Researcher: The target is ADP compounds hydrolase NudE from Gammaproteobacteria, and the binder is a 68-residue minibinder.
Target sequence: MENKPEILDTRLVARSRLFGIEEVHLRFTNGTECEFERLRTPPIAGIMCVPLLDDDTVVLIREYGVGTEEYHITLPKGGTEHGEDWRETANRELQEEAGYRAEHLAWMKDMTLSPGYMGHHIRVILAEGLSESSLPGDEPEPLEVFTWKLSQLDELVAREDMNEARVIAALYMARDLKQGGRPVQEA
Starting binder sequence: RNSRALIDAANDYVDEAQVEAYRKGRDKPEVLDRLDDAYNKLMKAQELVADPEYDGYSDDELLDLVFN

Computed backbone of the complex, before any changes:
């Protein structure tokens, strides 16, 4: 059994209005003590849906990322609201961002981003049995919604605006689940 | 020592404000204002815990200084 380092202390050392930076004092199991800085992360996991209209057709969105100053091809996602289980969250976000509701939801993978300094986690959910159903979104502008063939995923990933690592990983995982891992272009 | 209650309360407030920002969108002024307030309270709590002038204060007195 692996024993994690002990957190001896945490303190907020810098912030803007949105971001906090924590200093964390660790003691490793060999007795070594170190201080690390990290971004303070809300204590809530995200949910990201891979919505399939059929075994070869995925629903995608495009959304502006202020950090990159670019639009990115991505998947419907968001945080759990008070009292929701992850299935309720997945369907709420899917309805808000893509205009679908799913009858079948299955866990695919929990993913991180940059664990050396971010505590962010996202639960990736396969969403199937889709029907049209919308809820009002809270985005500053309407999201572009479109579909793509999983069998043509290599063409999608070649696009300049397809560059979010967790989205790429989730799409290839979904293809493997549905199509046995065949290359997108069998030539 | 007994400052654990103050630090815990201030951390809880930051956690609540961060969750609200995650849920409602980080571009909303009221969300940013609440988060700013929560960070200020946590930093003040940390200052009070580190300041010997306040060693004699009760948990209720410390909480009042930060949150009221």
């Amino acid at each position: 059994m692996e024993n994690k380092p002990e957190i001896l202390d945490t303190r907020l050392v810098a912030r803007s209005r949105l971001f906090g930076i924590e200093e964390v004092h660790l003691r490793f199991t060999n007795g070594t003590e170190c201080e690390f800085e990290r971004l303070r992360t809300p204590p809530i996991a995200g949910i990201m849906c891979v919505p399939l209209l059929d075994d070869d057709t995925v629903v995608l969105i495009r959304e502006y990322g202020v950090g990159t100053e670019e639009y990115h091809i991505t998947l419907p996602k968001g945080g759990t609201e008070h009292g929701e289980d992850w299935r309720e969250t997945a369907n709420r976000e899917l309805q808000e961002e893509a205009g679908y509701r799913a009858e079948h939801l299955a866990w695919m993978k929990d993913m991180t981003l940059s664990p050396g300094y971010m505590g962010h986690h996202i639960r990736v959910i396969l969403a199937e049995g889709l029907s049209e159903s919308s809820l009002p979104g809270d985005e500053p502008e309407p999201l572009e919604v479109f579909t793509w063939k999983l069998s043509q995923l290599d063409e999608l990933v070649a696009r300049e605006d397809m560059n979010e690592a967790r989205v790429i990983a989730a799409l290839y995982m979904a293809r493997d689940l549905k199509q046995g891992g065949r290359p997108v272009q069998e030539a | 020592r007994n400052s654990r209650a103050l630090i815990d309360a201030a951390n809880d407030y930051v956690d609540e404000a961060q969750v609200e920002a995650y849920r409602k969108g980080r571009d909303k002024p009221e969300v940013l204002d609440r988060l700013d307030d929560a960070y200020n309270k946590l930093m003040k709590a940390q200052e009070l815990v580190a300041d010997p002038e306040y060693d004699g204060y009760s948990d209720d007195e410390l909480l009042d200084l930060v949150f009221n």
The structures here are computed, and "better" or "worse" reflects predicted interface scores, not measured affinity.

Researcher: Take N11->F/K24->Q/Y39->W first. Which is predicted to bind more tightly, this design or the starting one?

Modeller: The starting one, by a large predicted margin, so it stays the reference. In helix 1, N11 hydrogen-bonds to target R40 through both backbone and side chain, while K24 lies near target D138 with little contact. In helix 2, Y39 packs across target L12, R15, R17, L18, F19 and G20, and its side chain hydrogen-bonds to the backbone of L18 and G20. The model can't place the new design reliably, so its contacts can't be read. Two bulkier aromatics may crowd the interface, but the substitutions aren't separated.

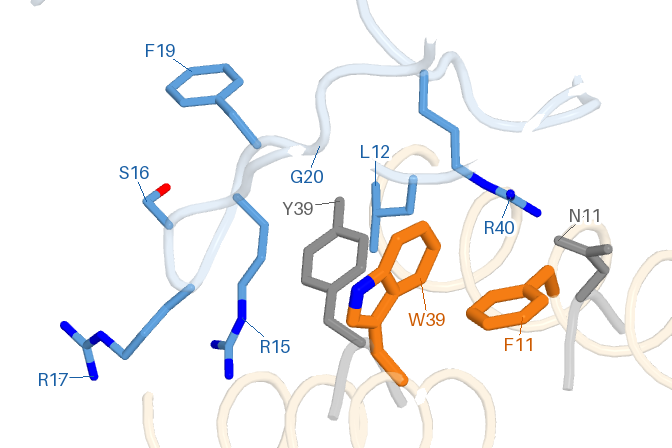
Binder substitutions Y39->W and N11->F laid onto the earlier design's pose, old side chains gray, new ones orange, and target L12, R15, S16, R17, F19, G20 and R40 blue. Only one of the repeated predictions is pictured each time, with dashes for its possible hydrogen bonds; only those that persist from model to model count as bonds in the text.

Researcher: Next, V31->P/M43->L, both in helix 2. Up, down or flat?

Modeller: Up, in the prediction, and plainly so; both substitutions are carried forward. Residue 31 has no steady contact with the target before or after. L43 packs on target L12, just as M43 does. Elsewhere, the binder's D36 and Y39 stop packing on target R17. Nothing in these contacts explains the gain. Proline is often tolerated near the start of a helix, where residue 31 sits, so a steadier binder is possible but unproven.

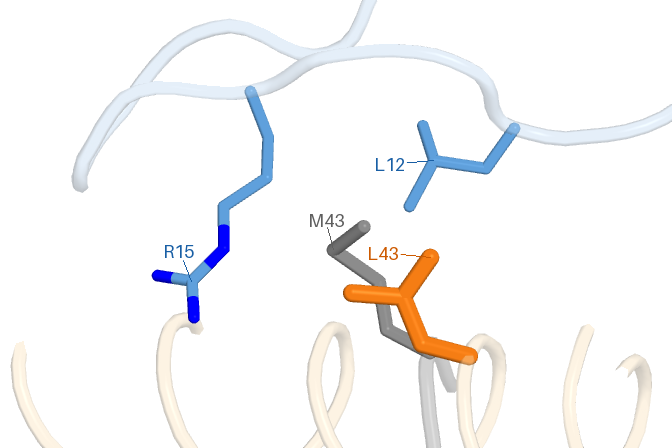
Binder substitution M43->L beside target L12 and R15.

Researcher: Now V14->E/V19->N/L32->D, on that improved design. Is it likely to gain or lose affinity?

Modeller: Likely to lose affinity, with a large predicted drop, so the best design so far stands. V14 and V19 are on helix 1, packing on target R40 and on target P43 and I44. L32, on helix 2, packs on target R17 and L18. The variant has no dependable pose. All three substitutions swap a greasy side chain for a polar or charged one, which probably costs hydrophobic contact; E14's charge suits R40 on paper, but doesn't rescue the combination.

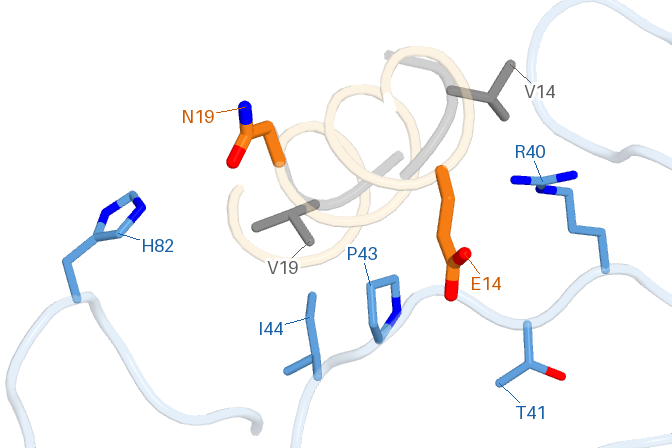
Binder substitutions V14->E and V19->N laid onto the earlier design's pose, near target R40, T41, P43, I44 and H82.

Researcher: What about L35->I/Y39->F/Q46->S, all in helix 2? Which binds more tightly in the prediction?

Modeller: The best design so far does, by a wide predicted margin, and it is kept. L35 packs on target L18. Q46 packs on target R11 and hydrogen-bonds to the backbone of L12. Y39 keeps its broad packing and its hydrogen bonds to the backbone of L18 and G20. The new pose is too uncertain to read, but F39 has no hydroxyl and can't make those hydrogen bonds, a likely part of the loss.

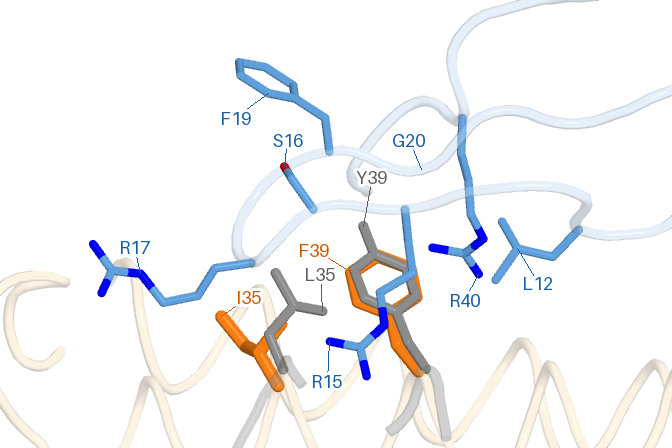
Binder substitutions Y39->F and L35->I near target L12, R15, S16, R17, F19, G20 and R40.

Researcher: And N11->S/L32->F/L35->F: up, down or flat?

Modeller: Down, and steeply, by the prediction; nothing is carried forward. N11 makes its hydrogen bonds to target R40 from helix 1. On helix 2, L32 packs on target R17 and L18, and L35 on L18. The model doesn't settle on a pose for the variant. Both phenylalanines are hydrophobic, so greasiness isn't what is missing; their larger size may not fit around L18, though S11 could share the blame.

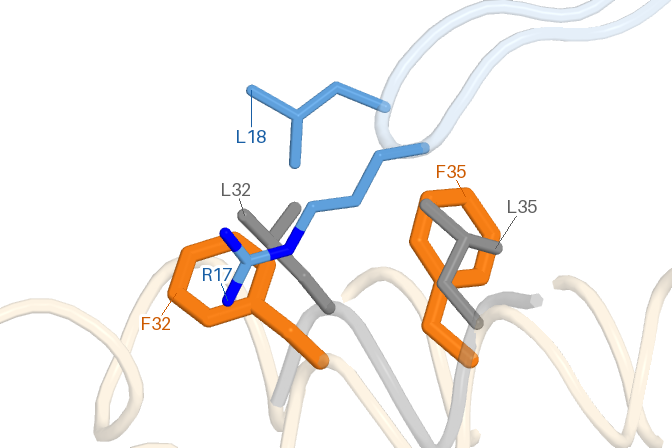
Binder substitutions L32->F and L35->F beside target R17 and L18.

Researcher: Consider V14->M/Y39->H. Is affinity likely to rise or fall?

Modeller: Likely to fall, and by a lot in the prediction, so the best design so far remains. On helix 1, M14 still packs on target R40, as V14 does. On helix 2, H39 keeps target L12, R15 and F19 but gives up L18 and G20, trading its hydrogen bonds there for one to the backbone of S16. The binder's Y22 gains contact with target G46. The smaller, more polar histidine probably replaces tyrosine poorly.

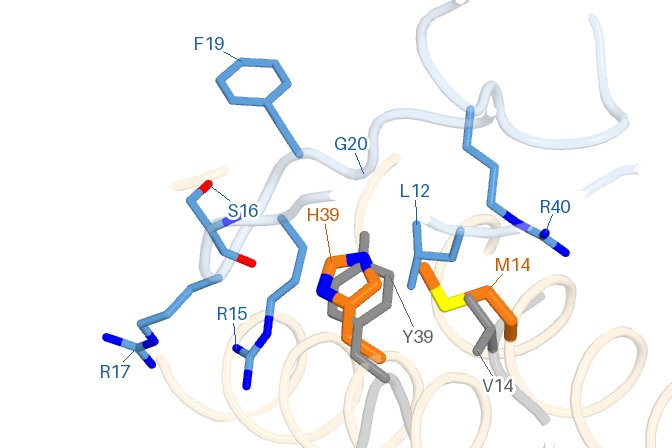
Binder substitutions Y39->H and V14->M near target L12, R15, S16, R17, F19, G20 and R40.

Researcher: Now Q18->M/D36->S/N40->D. Which is predicted to bind more tightly?

Modeller: The new design, by a plain predicted margin, and all three substitutions are carried forward. On helix 1, M18 drops Q18's hydrogen bonds to target R40 but packs on R40, T41 and P42. On helix 2, S36 replaces D36's salt bridge to target R15 with a hydrogen bond and packs on R17, while D40 turns N40's hydrogen bond to R15 into a salt bridge. Y22 loses target I44. An acid opposite R15 is sound charge pairing, but the gain can't be assigned to one substitution.

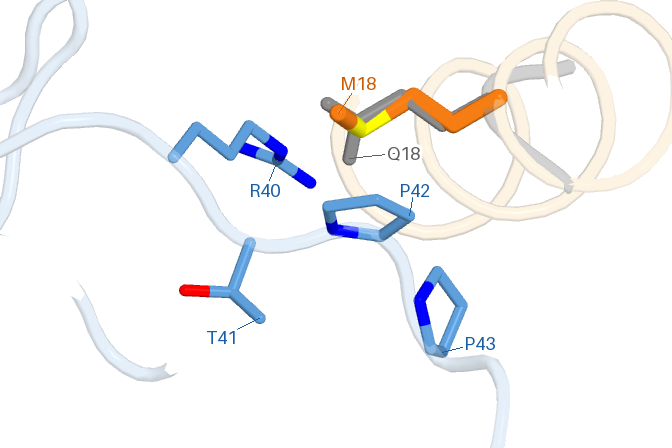
Binder substitution Q18->M near target R40, T41, P42 and P43.

Researcher: Try V14->I/R23->Q/L43->M on this new reference. Up, down or flat?

Modeller: Down, though less severely than the steepest predicted losses; the reference stays. On helix 1, I14 still packs on target R40, and Q23 keeps R23's packing on target E81 and hydrogen bond to the backbone of T80. On helix 2, M43 still packs on target L12. The listed contacts are unchanged, so they don't explain the drop.

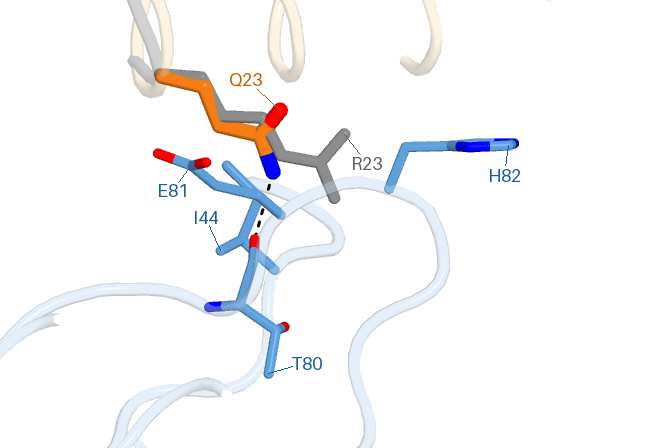
Binder substitution R23->Q near target I44, T80, E81 and H82.

Researcher: What of N11->D/M18->Q/L32->S? Gain or loss?

Modeller: A likely loss, and a large one in the prediction, so these are dropped. On helix 1, D11 keeps the backbone hydrogen bond to target R40 and adds a salt bridge, while Q18 packs on R40, P42 and P43 but leaves T41. On helix 2, S32 has only slight contact with target R17 and none with L18. R23 also loses T80 and E81, and R26 shifts from L18 to I44 and H120. Small, polar serine probably can't replace leucine's hydrophobic surface, and the extra charge pair doesn't compensate.

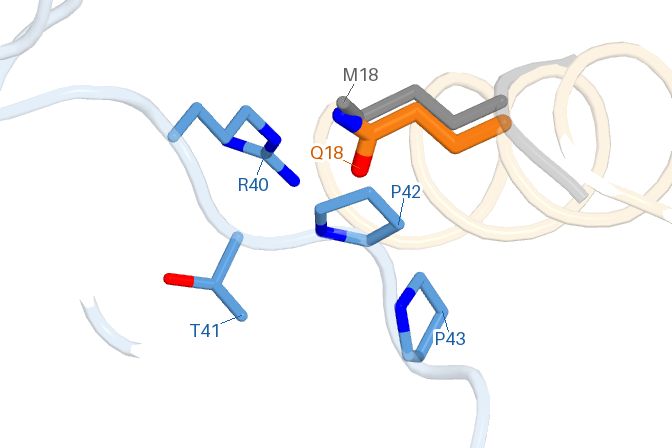
Binder substitution M18->Q near target R40, T41, P42 and P43.

Researcher: And R26->F/L35->V/Y39->L? Which does the prediction favor?

Modeller: The best design so far, strongly. R26, in the loop between the helices, packs on target L18, as does L35 on helix 2. Y39 has its usual packing and hydrogen bonds to the backbone of L18 and G20. The variant's pose can't be trusted. L39 is greasy but lacks both the aromatic ring and the hydroxyl, which probably hurts.

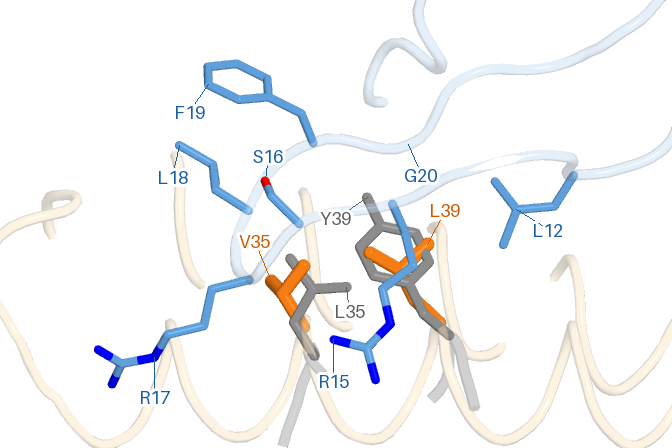
Binder substitutions Y39->L and L35->V near target L12, R15, S16, R17, L18, F19 and G20.

Researcher: Then Y22->M/Y39->N. Up, down or flat?

Modeller: Down, sharply, in the prediction; the reference is unchanged. On helix 1, M22 packs on target P42 and I44, where Y22 packs on L18 and P42. On helix 2, N39 retains only L12 and R15, losing L18, F19, G20 and the hydrogen bonds. S36 also loses R15 and R17, though L43 gains R15. Asparagine is probably too small and polar to cover Y39's surface.

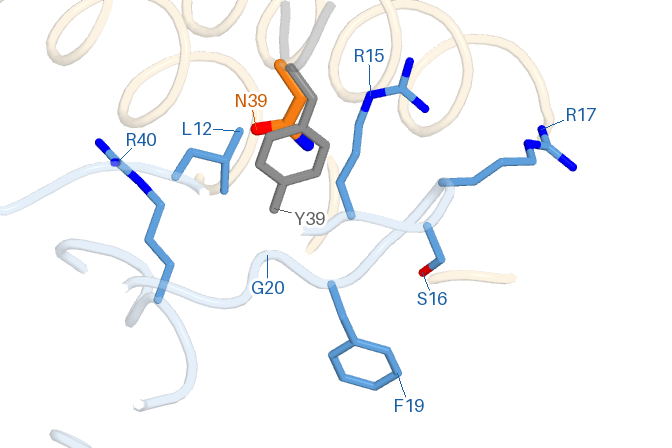
Binder substitution Y39->N near target L12, R15, S16, R17, F19, G20 and R40.

Researcher: How about L32->M/L35->Q in helix 2? Is affinity likely to hold?

Modeller: Likely not; the predicted loss is large, and neither substitution is kept. M32 still packs on target R17 and L18. Q35 gives up packing on L18 for hydrogen bonds to the backbone of R17 and L18. Y22 moves from L18 to I44 and G79, and Y39 also loses L18. Polar glutamine probably weakens the hydrophobic grouping around L18.

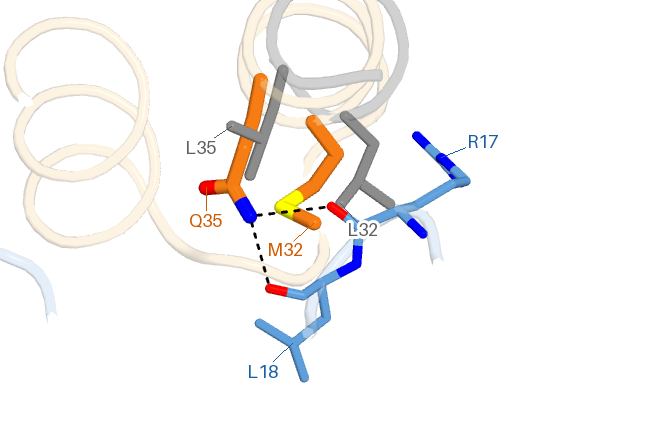
Binder substitutions L32->M and L35->Q beside target R17 and L18.

Researcher: Now M18->E/R26->I. Which binds more tightly in the prediction?

Modeller: The best design so far, by far. On helix 1, E18 forms a salt bridge with target R40 and packs on R40, P42 and P43, leaving T41. I26, in the loop, still packs on target L18, and V19 gains I44. These contacts look favorable and don't account for the result; perhaps losing methionine's hydrophobic surface costs more than the charge pair returns.

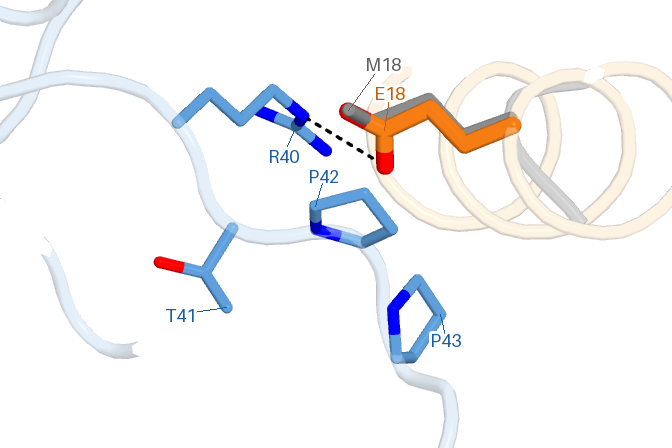
Binder substitution M18->E near target R40, T41, P42 and P43.

Researcher: Next, S36->Q/L43->R, both in helix 2. Up, down or flat?

Modeller: Down, with another large predicted drop, so S36 and L43 stay. Q36 packs on target R15 but loses S36's hydrogen bond to it and the packing on R17. R43 still packs on target L12. A likely problem is R43's positive charge on a side of the interface already rich in target arginines.

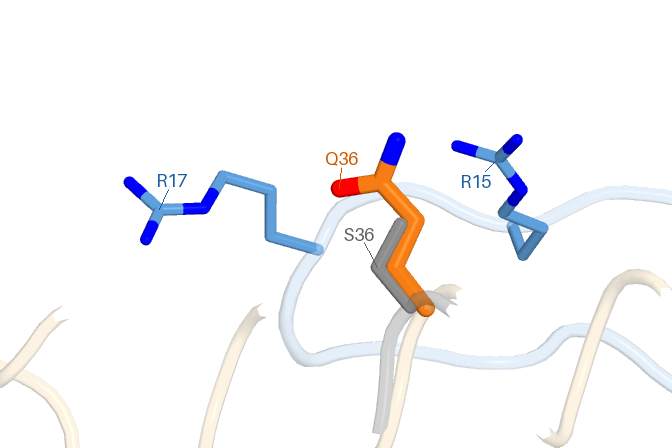
Binder substitution S36->Q beside target R15 and R17.

Researcher: And R23->Q/S36->T? Gain, loss or neither?

Modeller: Likely neither; predicted affinity roughly holds, and the reference is retained. On helix 1, Q23 keeps target E81 and the hydrogen bond to the backbone of T80, and adds I44. On helix 2, T36 has only slight contact with target R15, S16 and R17, losing S36's hydrogen bond to R15. Y22 gains a hydrogen bond to the backbone of L18. Glutamine, still long and polar, seems an adequate stand-in for R23 here.

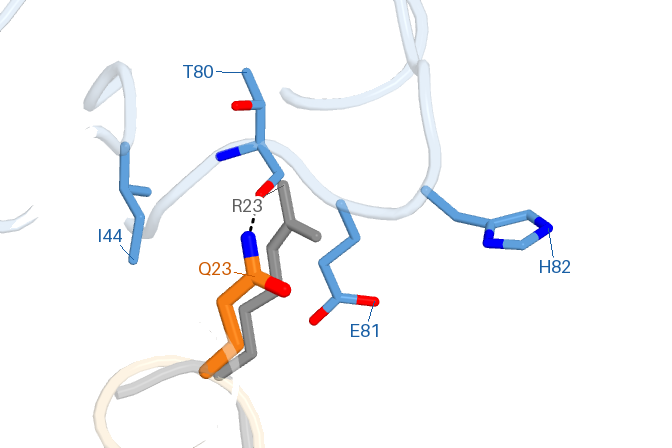
Binder substitution R23->Q near target I44, T80, E81 and H82.

Researcher: Consider R23->S/L32->Y/Q46->S. Which is predicted to be tighter?

Modeller: The best design so far, by a large margin. On helix 1, S23 loses target T80 and E81, keeping a faint contact with I44. On helix 2, Y32 still packs on target R17 and L18, but S46 loses R11 and L12 altogether. R26 and Y39 also leave L18, while Y22 gains a hydrogen bond to its backbone. Serine is probably too short to reach what R23 and Q46 reach.

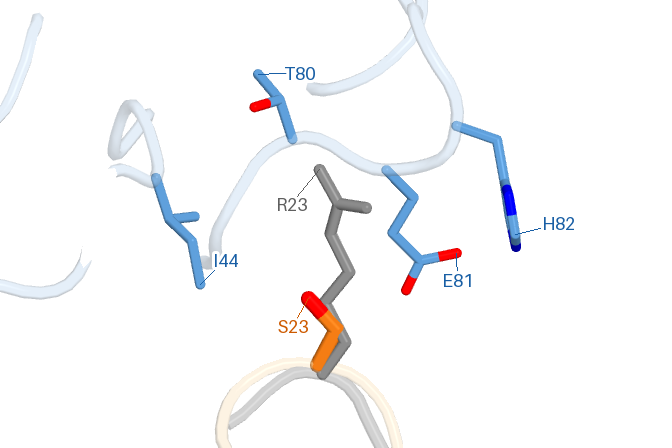
Binder substitution R23->S near target I44, T80, E81 and H82.

Researcher: What about V19->I/K24->N, both in helix 1? Up, down or flat?

Modeller: Flat, by the prediction, so the reference is left as it is. I19 packs on target P43 just as V19 does, a mild change between similar hydrophobic side chains. Residue 24 has no steady target contact either way. The binder's D33 loses its salt bridge to target R17, with no clear predicted penalty.

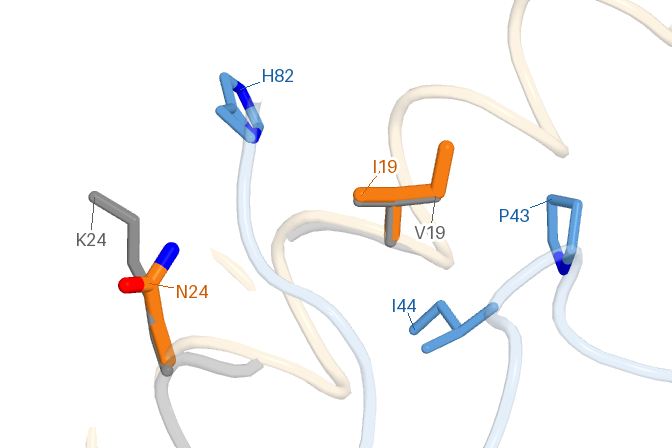
Binder substitutions V19->I and K24->N near target P43, I44 and H82.

Researcher: And Y22->F/R23->T/L35->F? Is it likely to gain or lose affinity?

Modeller: Likely to lose affinity, heavily, in the prediction; none is kept. On helix 1, F22 exchanges target L18 for I44 while holding P42, and T23 packs on I44 but loses T80 and E81. On helix 2, F35 still packs on L18, yet L32 no longer does. M18 loses T41, and S36 loses R17. Threonine's short side chain probably can't replace R23, though the other substitutions may contribute.

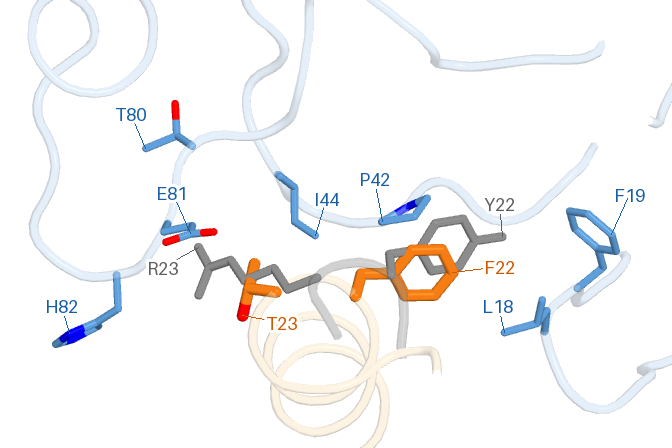
Binder substitutions Y22->F and R23->T near target L18, F19, P42, I44, T80, E81 and H82.

Researcher: So which design is best overall?

Modeller: The one carrying V31->P/M43->L and Q18->M/D36->S/N40->D, predicted to bind far more tightly than the starting design.
Final binder sequence: RNSRALIDAANDYVDEAMVEAYRKGRDKPEPLDRLSDAYDKLLKAQELVADPEYDGYSDDELLDLVFN

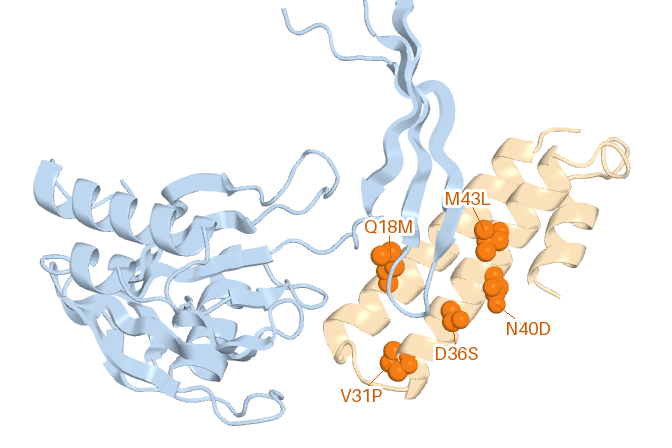
The whole final complex, target pale blue and binder pale orange, with side chains that differ from the start as orange spheres.

Researcher: What does this target want from a binder?

Modeller: The predictions favor a hydrophobic core framed by polar and acidic contacts to the target's arginines. Y39 is the clearest position: W, F, H, L and N all appear only in designs with large predicted losses, though always with other substitutions. It needs an aromatic ring plus a hydroxyl. Around target L18, keep leucine at 32 and 35; polar, resized or reshaped replacements there all sit in losing combinations.

On helix 1, keep N11 and D15 on target R40, and a hydrophobic side chain at 18; Q and E there accompany large losses, even with a salt bridge to R40. Near target R15, an acid at 40 and a small polar residue at 36 look suitable. Position 23 appears to want length and polarity: Q is tolerated in one pairing, while S and T come with losses. Q46 is best left alone, and 43 should stay leucine, not arginine. V19 accepts isoleucine.

Avoid trading hydrophobic surface for one more charge pair, and avoid short side chains where long ones reach the target. Since most substitutions were tested together, these remain leanings, not isolated effects.